# Mutating a nanobody against a phycobilisome linker domain

The target was the PBS-linker domain of the Synechocystis sp. phycobilisome 32.1 kDa linker polypeptide (phycocyanin-associated, rod 2): MTSLVSAQRLGIVAVDEAIPLELRSRSTEEEVDAVILAVYRQVLGNDHLMSQERLTSAESLLRGREISVRDFVRAVALSEVYRQKFFHSNPQNRFIELNYKHLLGRAPYDQSEIAFHTDLYHQGGYEAEINSYIDSVEYTENFGDWVVPYFRGFATQRNQKTVGFSRSFQVYRGYATSDR

The starting binder was a 121-residue nanobody: DVQLVESGGGLVQAGGSLRLSCAASGFTISDYFMYWGRQAPGKGREWVSGISAGRGDTAYASSVKGRFTISRDNAKNTLYLQMNNLKPEDTALYYCARGRSPSSDSGNSYWGQGTQVTVSS

The two are predicted to dock like this:
Amino acid sequence: MTSLVSAQRLGIVAVDEAIPLELRSRSTEEEVDAVILAVYRQVLGNDHLMSQERLTSAESLLRGREISVRDFVRAVALSEVYRQKFFHSNPQNRFIELNYKHLLGRAPYDQSEIAFHTDLYHQGGYEAEINSYIDSVEYTENFGDWVVPYFRGFATQRNQKTVGFSRSFQVYRGYATSDR
Amino acid sequence: DVQLVESGGGLVQAGGSLRLSCAASGFTISDYFMYWGRQAPGKGREWVSGISAGRGDTAYASSVKGRFTISRDNAKNTLYLQMNNLKPEDTALYYCARGRSPSSDSGNSYWGQGTQVTVSS
Repeated sequence: MTSLVSAQRLGIVAVDEAIPLELRSRSTEEEVDAVILAVYRQVLGNDHLMSQERLTSAESLLRGREISVRDFVRAVALSEVYRQKFFHSNPQNRFIELNYKHLLGRAPYDQSEIAFHTDLYHQGGYEAEINSYIDSVEYTENFGDWVVPYFRGFATQRNQKTVGFSRSFQVYRGYATSDR
Repeated sequence: DVQLVESGGGLVQAGGSLRLSCAASGFTISDYFMYWGRQAPGKGREWVSGISAGRGDTAYASSVKGRFTISRDNAKNTLYLQMNNLKPEDTALYYCARGRSPSSDSGNSYWGQGTQVTVSS
């Protein structure tokens, strides 16, 4: 007799955002492994990680909760592997686009974001450029210290200044990390 | 003529606060990336903080994050740097600057003359 209620509630509650992967103080070793690999997949942009691309010292610190997931993301983005794959191999505008995808889970919204990071890199250098994504309000509001960055799709950010619209919810089935 | 005039520097004890101002003329401040830099005696220039054209996205050097706040008042065409919890290592000549236009790429950034900040222990 209660099928109508459950169907409607499931439809409403099934706002299909990707379920974030979070490192918790009580995460098992298997869950920690999943977090580590998810960071590499998100930040290094591929499904296959070569052994020499791993940051074993940073992994050990994350496993011990001596650093946060955000700190681990920062370590990967500041690494020589990231520099070689994305900074040295691309024109600056492309590098900025990749930083948005890897570190904020979206493409740049417009040319003004690209221009800002172009000027920022020129004045502040590589570390300032990388840290500007990871230390941003947007990063904090979407991922905090313990959530692995992920592709955010069409969904409106909950804490963005442009007020959360409750008007449109989207189903994210099959949308995973396809084309980048 | 593009001009940037800094003010608000001075002598302050460690832990204190100052607000720097940069009055701009000859252009609309919100149309450009604007930033603060500083130069300590015997050191090279250090980028401190920047604010984007249009939307006003901000970024900070790690050495000042959480203590300094960049802002602008478009009606007064003025850039600000609120500096809290000042430390002796913040002692420097502080200058504001206009970034290059992405489309024109015509040359160097414009700088003001700077305003001296001295933080005593």

The site was largely helical, with the target's hydrophobic Phe116 and Leu120 lying among the polar Glu113, Asp119 and Gln123. The nanobody met it with all three CDR loops and with framework residues Trp47 and Lys65. Numbering is sequential along each chain and follows no antibody scheme. Every structure, gain and loss described here was computed rather than measured.

## Candidate 1: F33T and R100A

The binder's Phe33, in CDR1, lay against target Phe116 and Asp119, while Arg100 in CDR3 touched and hydrogen-bonded to target His122. Once both mutations were adopted, the binder was predicted to bind more tightly, and it became the incumbent, the design to build on.

Thr33 kept both of the ring's partners. Ala100 gave up His122 but made a backbone hydrogen bond to Asp119, and binder Ala59 moved from target Leu120 to Phe116. Smaller side chains may have let the loops settle closer, though neither mutation was tested alone.

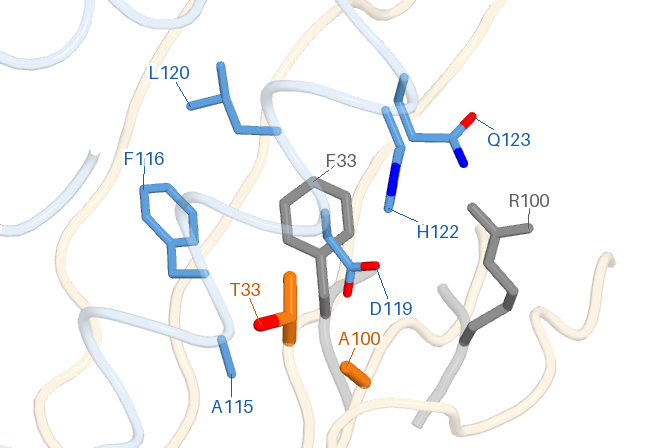
F33T and R100A near target Phe116, Asp119 and His122, with old side chains gray, new ones orange and target residues blue. Each close-up shows one of several predicted models, with close polar atoms joined by dashes; only those that persist from model to model count as bonds in the text.

## Candidate 2: T33F and Y35K

In CDR1, Thr33 rested on target Phe116 and Asp119, and Tyr35 hydrogen-bonded to target Gln123. Assuming the binder acquired both mutations, the complex was expected to be far less stable.

No reliable binding orientation emerged. Phenylalanine had been accommodated at 33 originally, so suspicion fell on Lys35, a flexible cation replacing a ring that both packed and hydrogen-bonded.

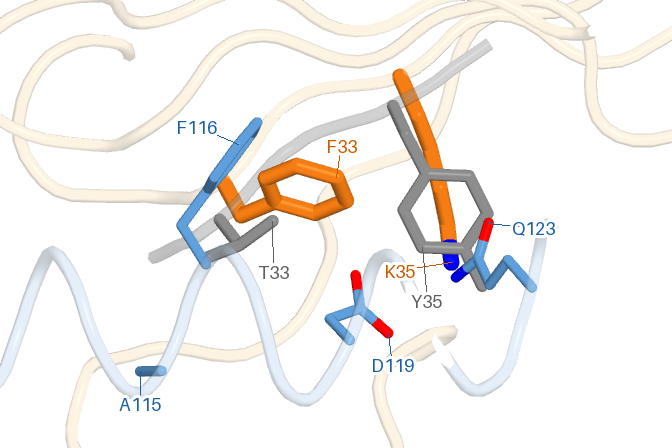
T33F and Y35K with target Phe116, Asp119 and Gln123.

## Candidate 3: R55W and G99H

Arg55 in CDR2 formed a salt bridge with target Glu113 and leaned on Tyr109, close to the like-charged Arg106. Gly99 in CDR3 grazed target Asp119. The pair amounted to a large downgrade in predicted binding.

The nanobody could not be placed with confidence. Tryptophan cannot supply the salt bridge, and histidine may not have fitted where glycine sat.

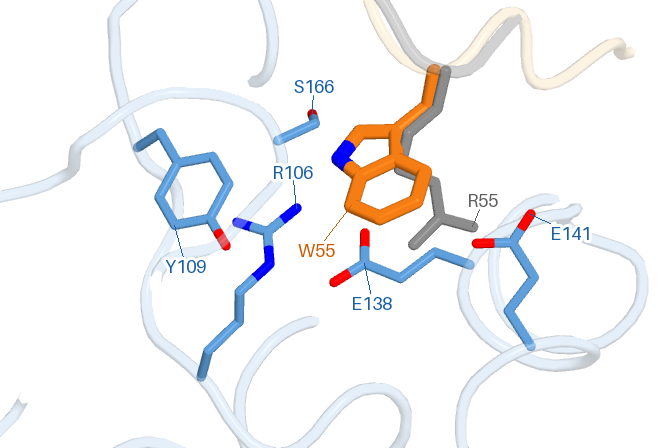
R55W, with the old binder laid onto the new pose, and target Arg106, Tyr109 and Glu138.

## Candidate 4: T33N and P102G

Binder Thr33 contacted target Phe116 and Asp119, and Pro102 in CDR3 sat against target Gln111 and Ser112. In the presence of these mutations, modelled binding appeared diminished.

The pose shifted. Asn33 hydrogen-bonded to the Ser112 backbone and left Asp119, while Gly102 only brushed Gln111. Binder Tyr35 moved onto Phe116 and Asp119, losing its hydrogen bond to Gln123. The new contacts apparently did not repay those displaced.

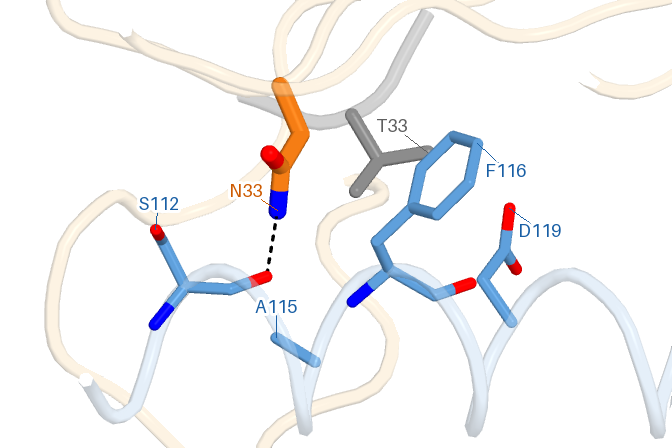
T33N with target Ser112, Phe116 and Asp119.

## Candidate 5: A53N and P102L

Ala53 in CDR2 just reached target Ser112, which binder Pro102 contacted along with Gln111. With both mutations applied, computed binding was reduced.

Asn53 gained nothing, Leu102 lay on target Ala115 instead, and binder Ala100 lost its backbone bond to Asp119. The bulkier residues may have nudged CDR3 out of position.

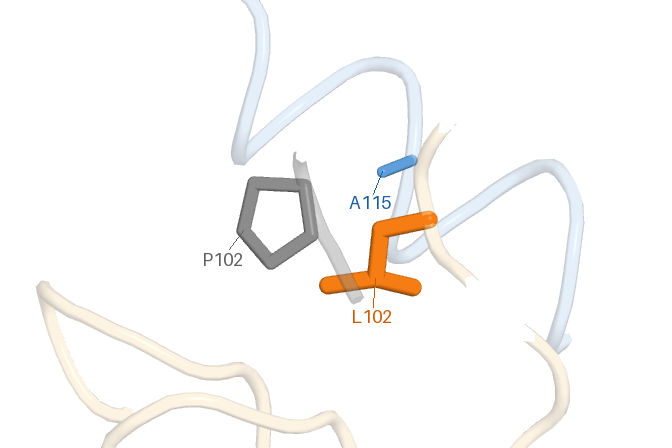
P102L and target Ala115, with the old binder laid onto the new pose.

## Candidate 6: A53G and P102G

The same binder residues, Ala53 near target Ser112 and Pro102 against Gln111 and Ser112, both became glycine. Once this variant was adopted, the binder was predicted to hold the target far more tightly, and it replaced the incumbent.

The contacts did not explain the gain, since both glycines merely skimmed the target. Backbone freedom may have relaxed the loops. P102G had also appeared in the weaker candidate 4, so it was no guarantee of improvement.

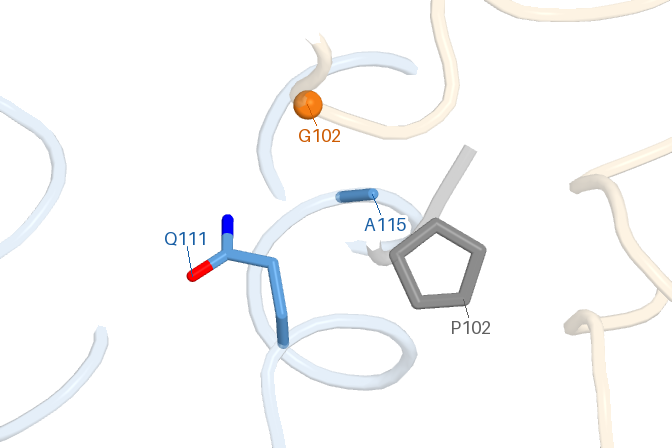
P102G and target Gln111 and Ala115, with the old binder laid onto the new pose.

## Candidate 7: T33I and G99Y

Binder Thr33 lay on target Phe116 and Asp119, with binder Gly99 at the edge of that aspartate. This pair was best read as a severe downgrade to predicted binding.

No convincing complex formed. Isoleucine removed a hydroxyl beside an acidic residue, and tyrosine, like histidine earlier, may have crowded position 99.

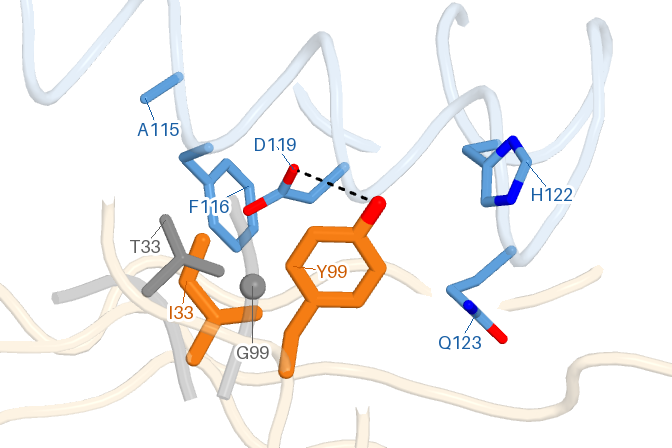
T33I and G99Y with target Phe116, Asp119 and His122.

## Candidate 8: R55W and T58I

In CDR2, Arg55 paired with target Glu113 and touched Tyr109, whereas Thr58 scarcely met Phe116. Given both mutations, the complex was expected to be much less stable.

Its geometry was uncertain. Both candidates carrying Trp55 had now fared badly, suggesting that the salt bridge mattered, although each carried a second mutation.

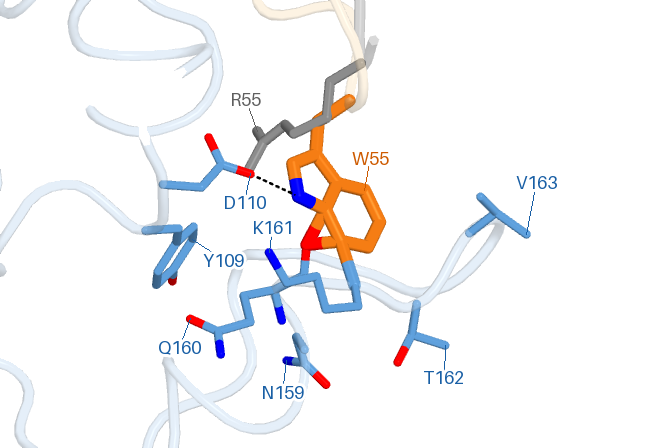
R55W with target Tyr109, Asp110 and Asn159 through Val163.

## Candidate 9: G53H and S101L

Binder Gly53 and Ser101 made only glancing contact with target Ser112 and Ala115, respectively. In the presence of histidine and leucine, modelled binding appeared greatly diminished.

There was no dependable pose to inspect. A light contact need not mean spare room, and either large side chain could have obstructed the approach.

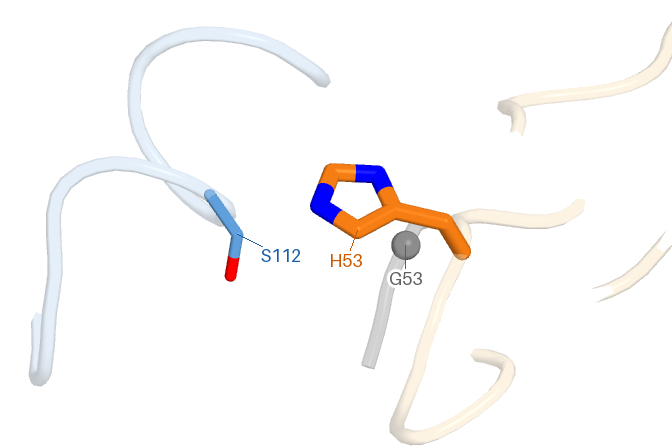
G53H with target Ser112.

## Candidate 10: T33F and S101A

Binder Thr33 sat against target Phe116 and Asp119, and Ser101 brushed target Ala115. With these mutations applied, predicted binding was sharply reduced.

The nanobody found no clear placement. The restored ring may have suited the remodelled loops less well than the original ones, but this pair could not separate its effect from the alanine's.

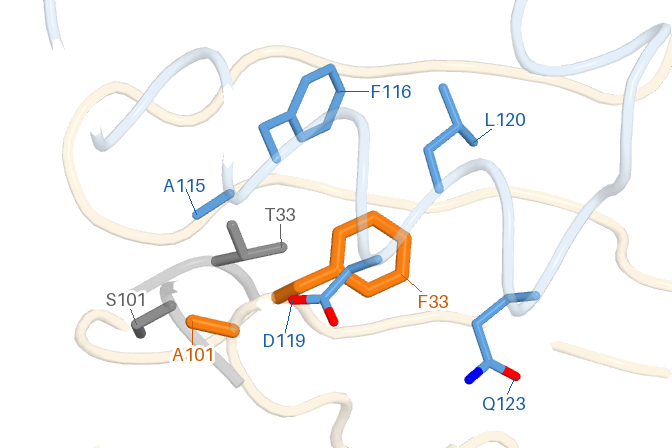
T33F and S101A with target Ala115, Phe116 and Asp119.

## Candidate 11: D57Y and S101A

Asp57 in CDR2 lay near the like-charged target Glu113, and binder Ser101 just reached Ala115. Once the pair was adopted, the binder was predicted to bind far more loosely.

No trustworthy pose remained. Removing an apparent repulsion had not been enough, perhaps because tyrosine was too large or because Asp57 supported its own loop.

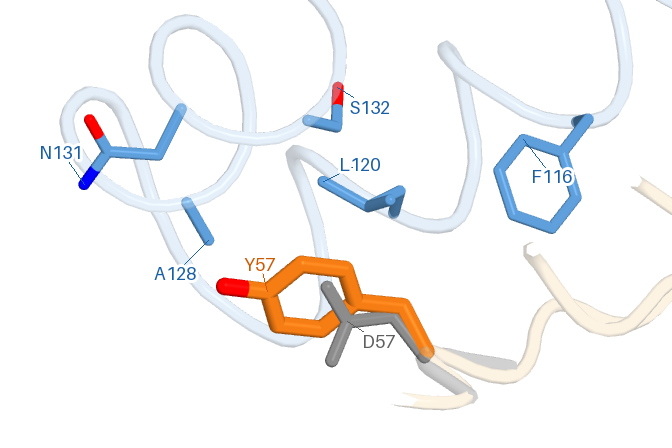
D57Y, with the old binder laid onto the new pose, and target Phe116, Leu120 and Ser132.

## Candidate 12: T33V and Y35L

Binder Thr33 contacted target Phe116 and Asp119, while Tyr35 held target Gln123. Assuming the binder took both mutations, the computed complex was far less stable.

The binding mode was unresolved. Both mutations removed hydroxyls facing a partly polar surface, and leucine could not reproduce tyrosine's hydrogen bond, a plausible cost.

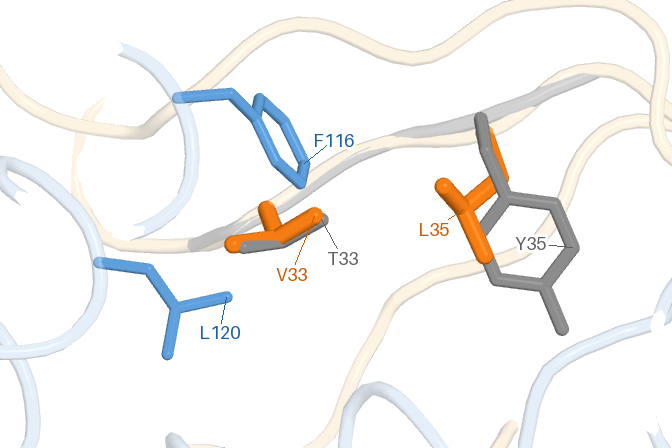
T33V and Y35L, with the old binder laid onto the new pose, and target Phe116 and Leu120.

## Candidate 13: G99K and A100K

Binder Gly99 grazed target Asp119, and Ala100 bonded to it through the backbone. The two lysines counted as a major downgrade to expected binding.

Despite the nearby negative charge, no well-defined complex appeared. Long side chains probably hindered the backbone's approach to the aspartate.

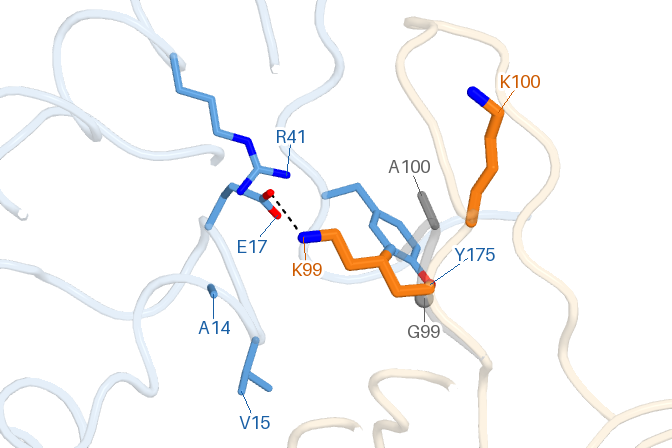
G99K and A100K, with the old binder laid onto the new pose, and target Glu17, Arg41 and Tyr175.

## Candidate 14: I29V and S101A

Ile29 in CDR1 had no consistent target contact, and binder Ser101 lightly touched target Ala115. In the presence of both mutations, predicted binding appeared slightly enhanced, making this the incumbent.

Val29 stayed out of the interface, while Ala101 nestled against Ala115 and Thr118 and added a backbone hydrogen bond to Asp119. That pointed to S101A, although an indirect effect of I29V remained possible. It also made T33F and D57Y the likelier culprits in candidates 10 and 11.

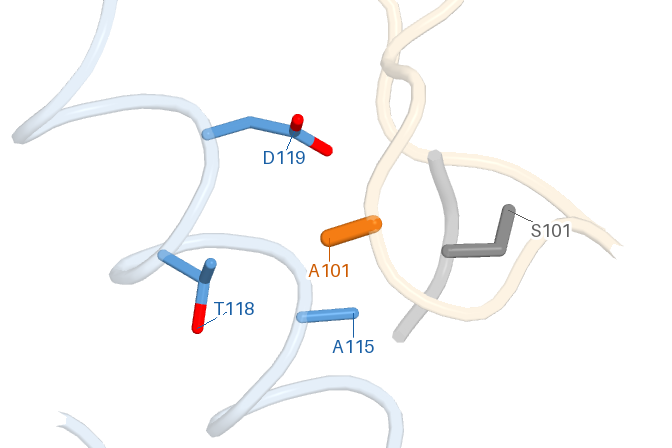
S101A with target Ala115, Thr118 and Asp119.

## The final design: I29V, F33T, A53G, R100A, S101A and P102G

Candidate 14 was the best overall: DVQLVESGGGLVQAGGSLRLSCAASGFTVSDYTMYWGRQAPGKGREWVSGISGGRGDTAYASSVKGRFTISRDNAKNTLYLQMNNLKPEDTALYYCARGAAGSSDSGNSYWGQGTQVTVSS

Its predicted binding was far better than the starting nanobody's, though the interface was modelled with only moderate confidence.

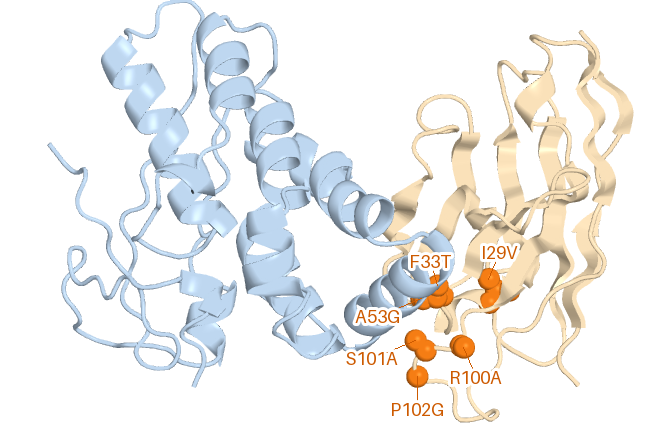
The final complex, with the target pale blue, the binder pale orange and side chains that differ from the start as orange spheres.

## What this target wants from a binder

The predictions favored keeping a few large binder side chains: Trp47 against target Leu120, Gln123, Gly124 and Ala128, Tyr35 hydrogen-bonded to Gln123, and Arg55 paired with Glu113. Around target Phe116 they favored compact residues, namely the binder's Thr33, Ser52 and Ala59.

Elsewhere in the loops, small residues and backbone contacts were preferred. Binder Gly53 bonded to target Ser112, and Ala100 and Ala101, flanked by glycines, bonded to Asp119.

The predictions disfavored candidates that added bulk at binder positions 33, 53 or 99 through 102, or replaced Tyr35, Arg55 or Asp57. Because the mutations came in pairs, each single-position preference remains an inference.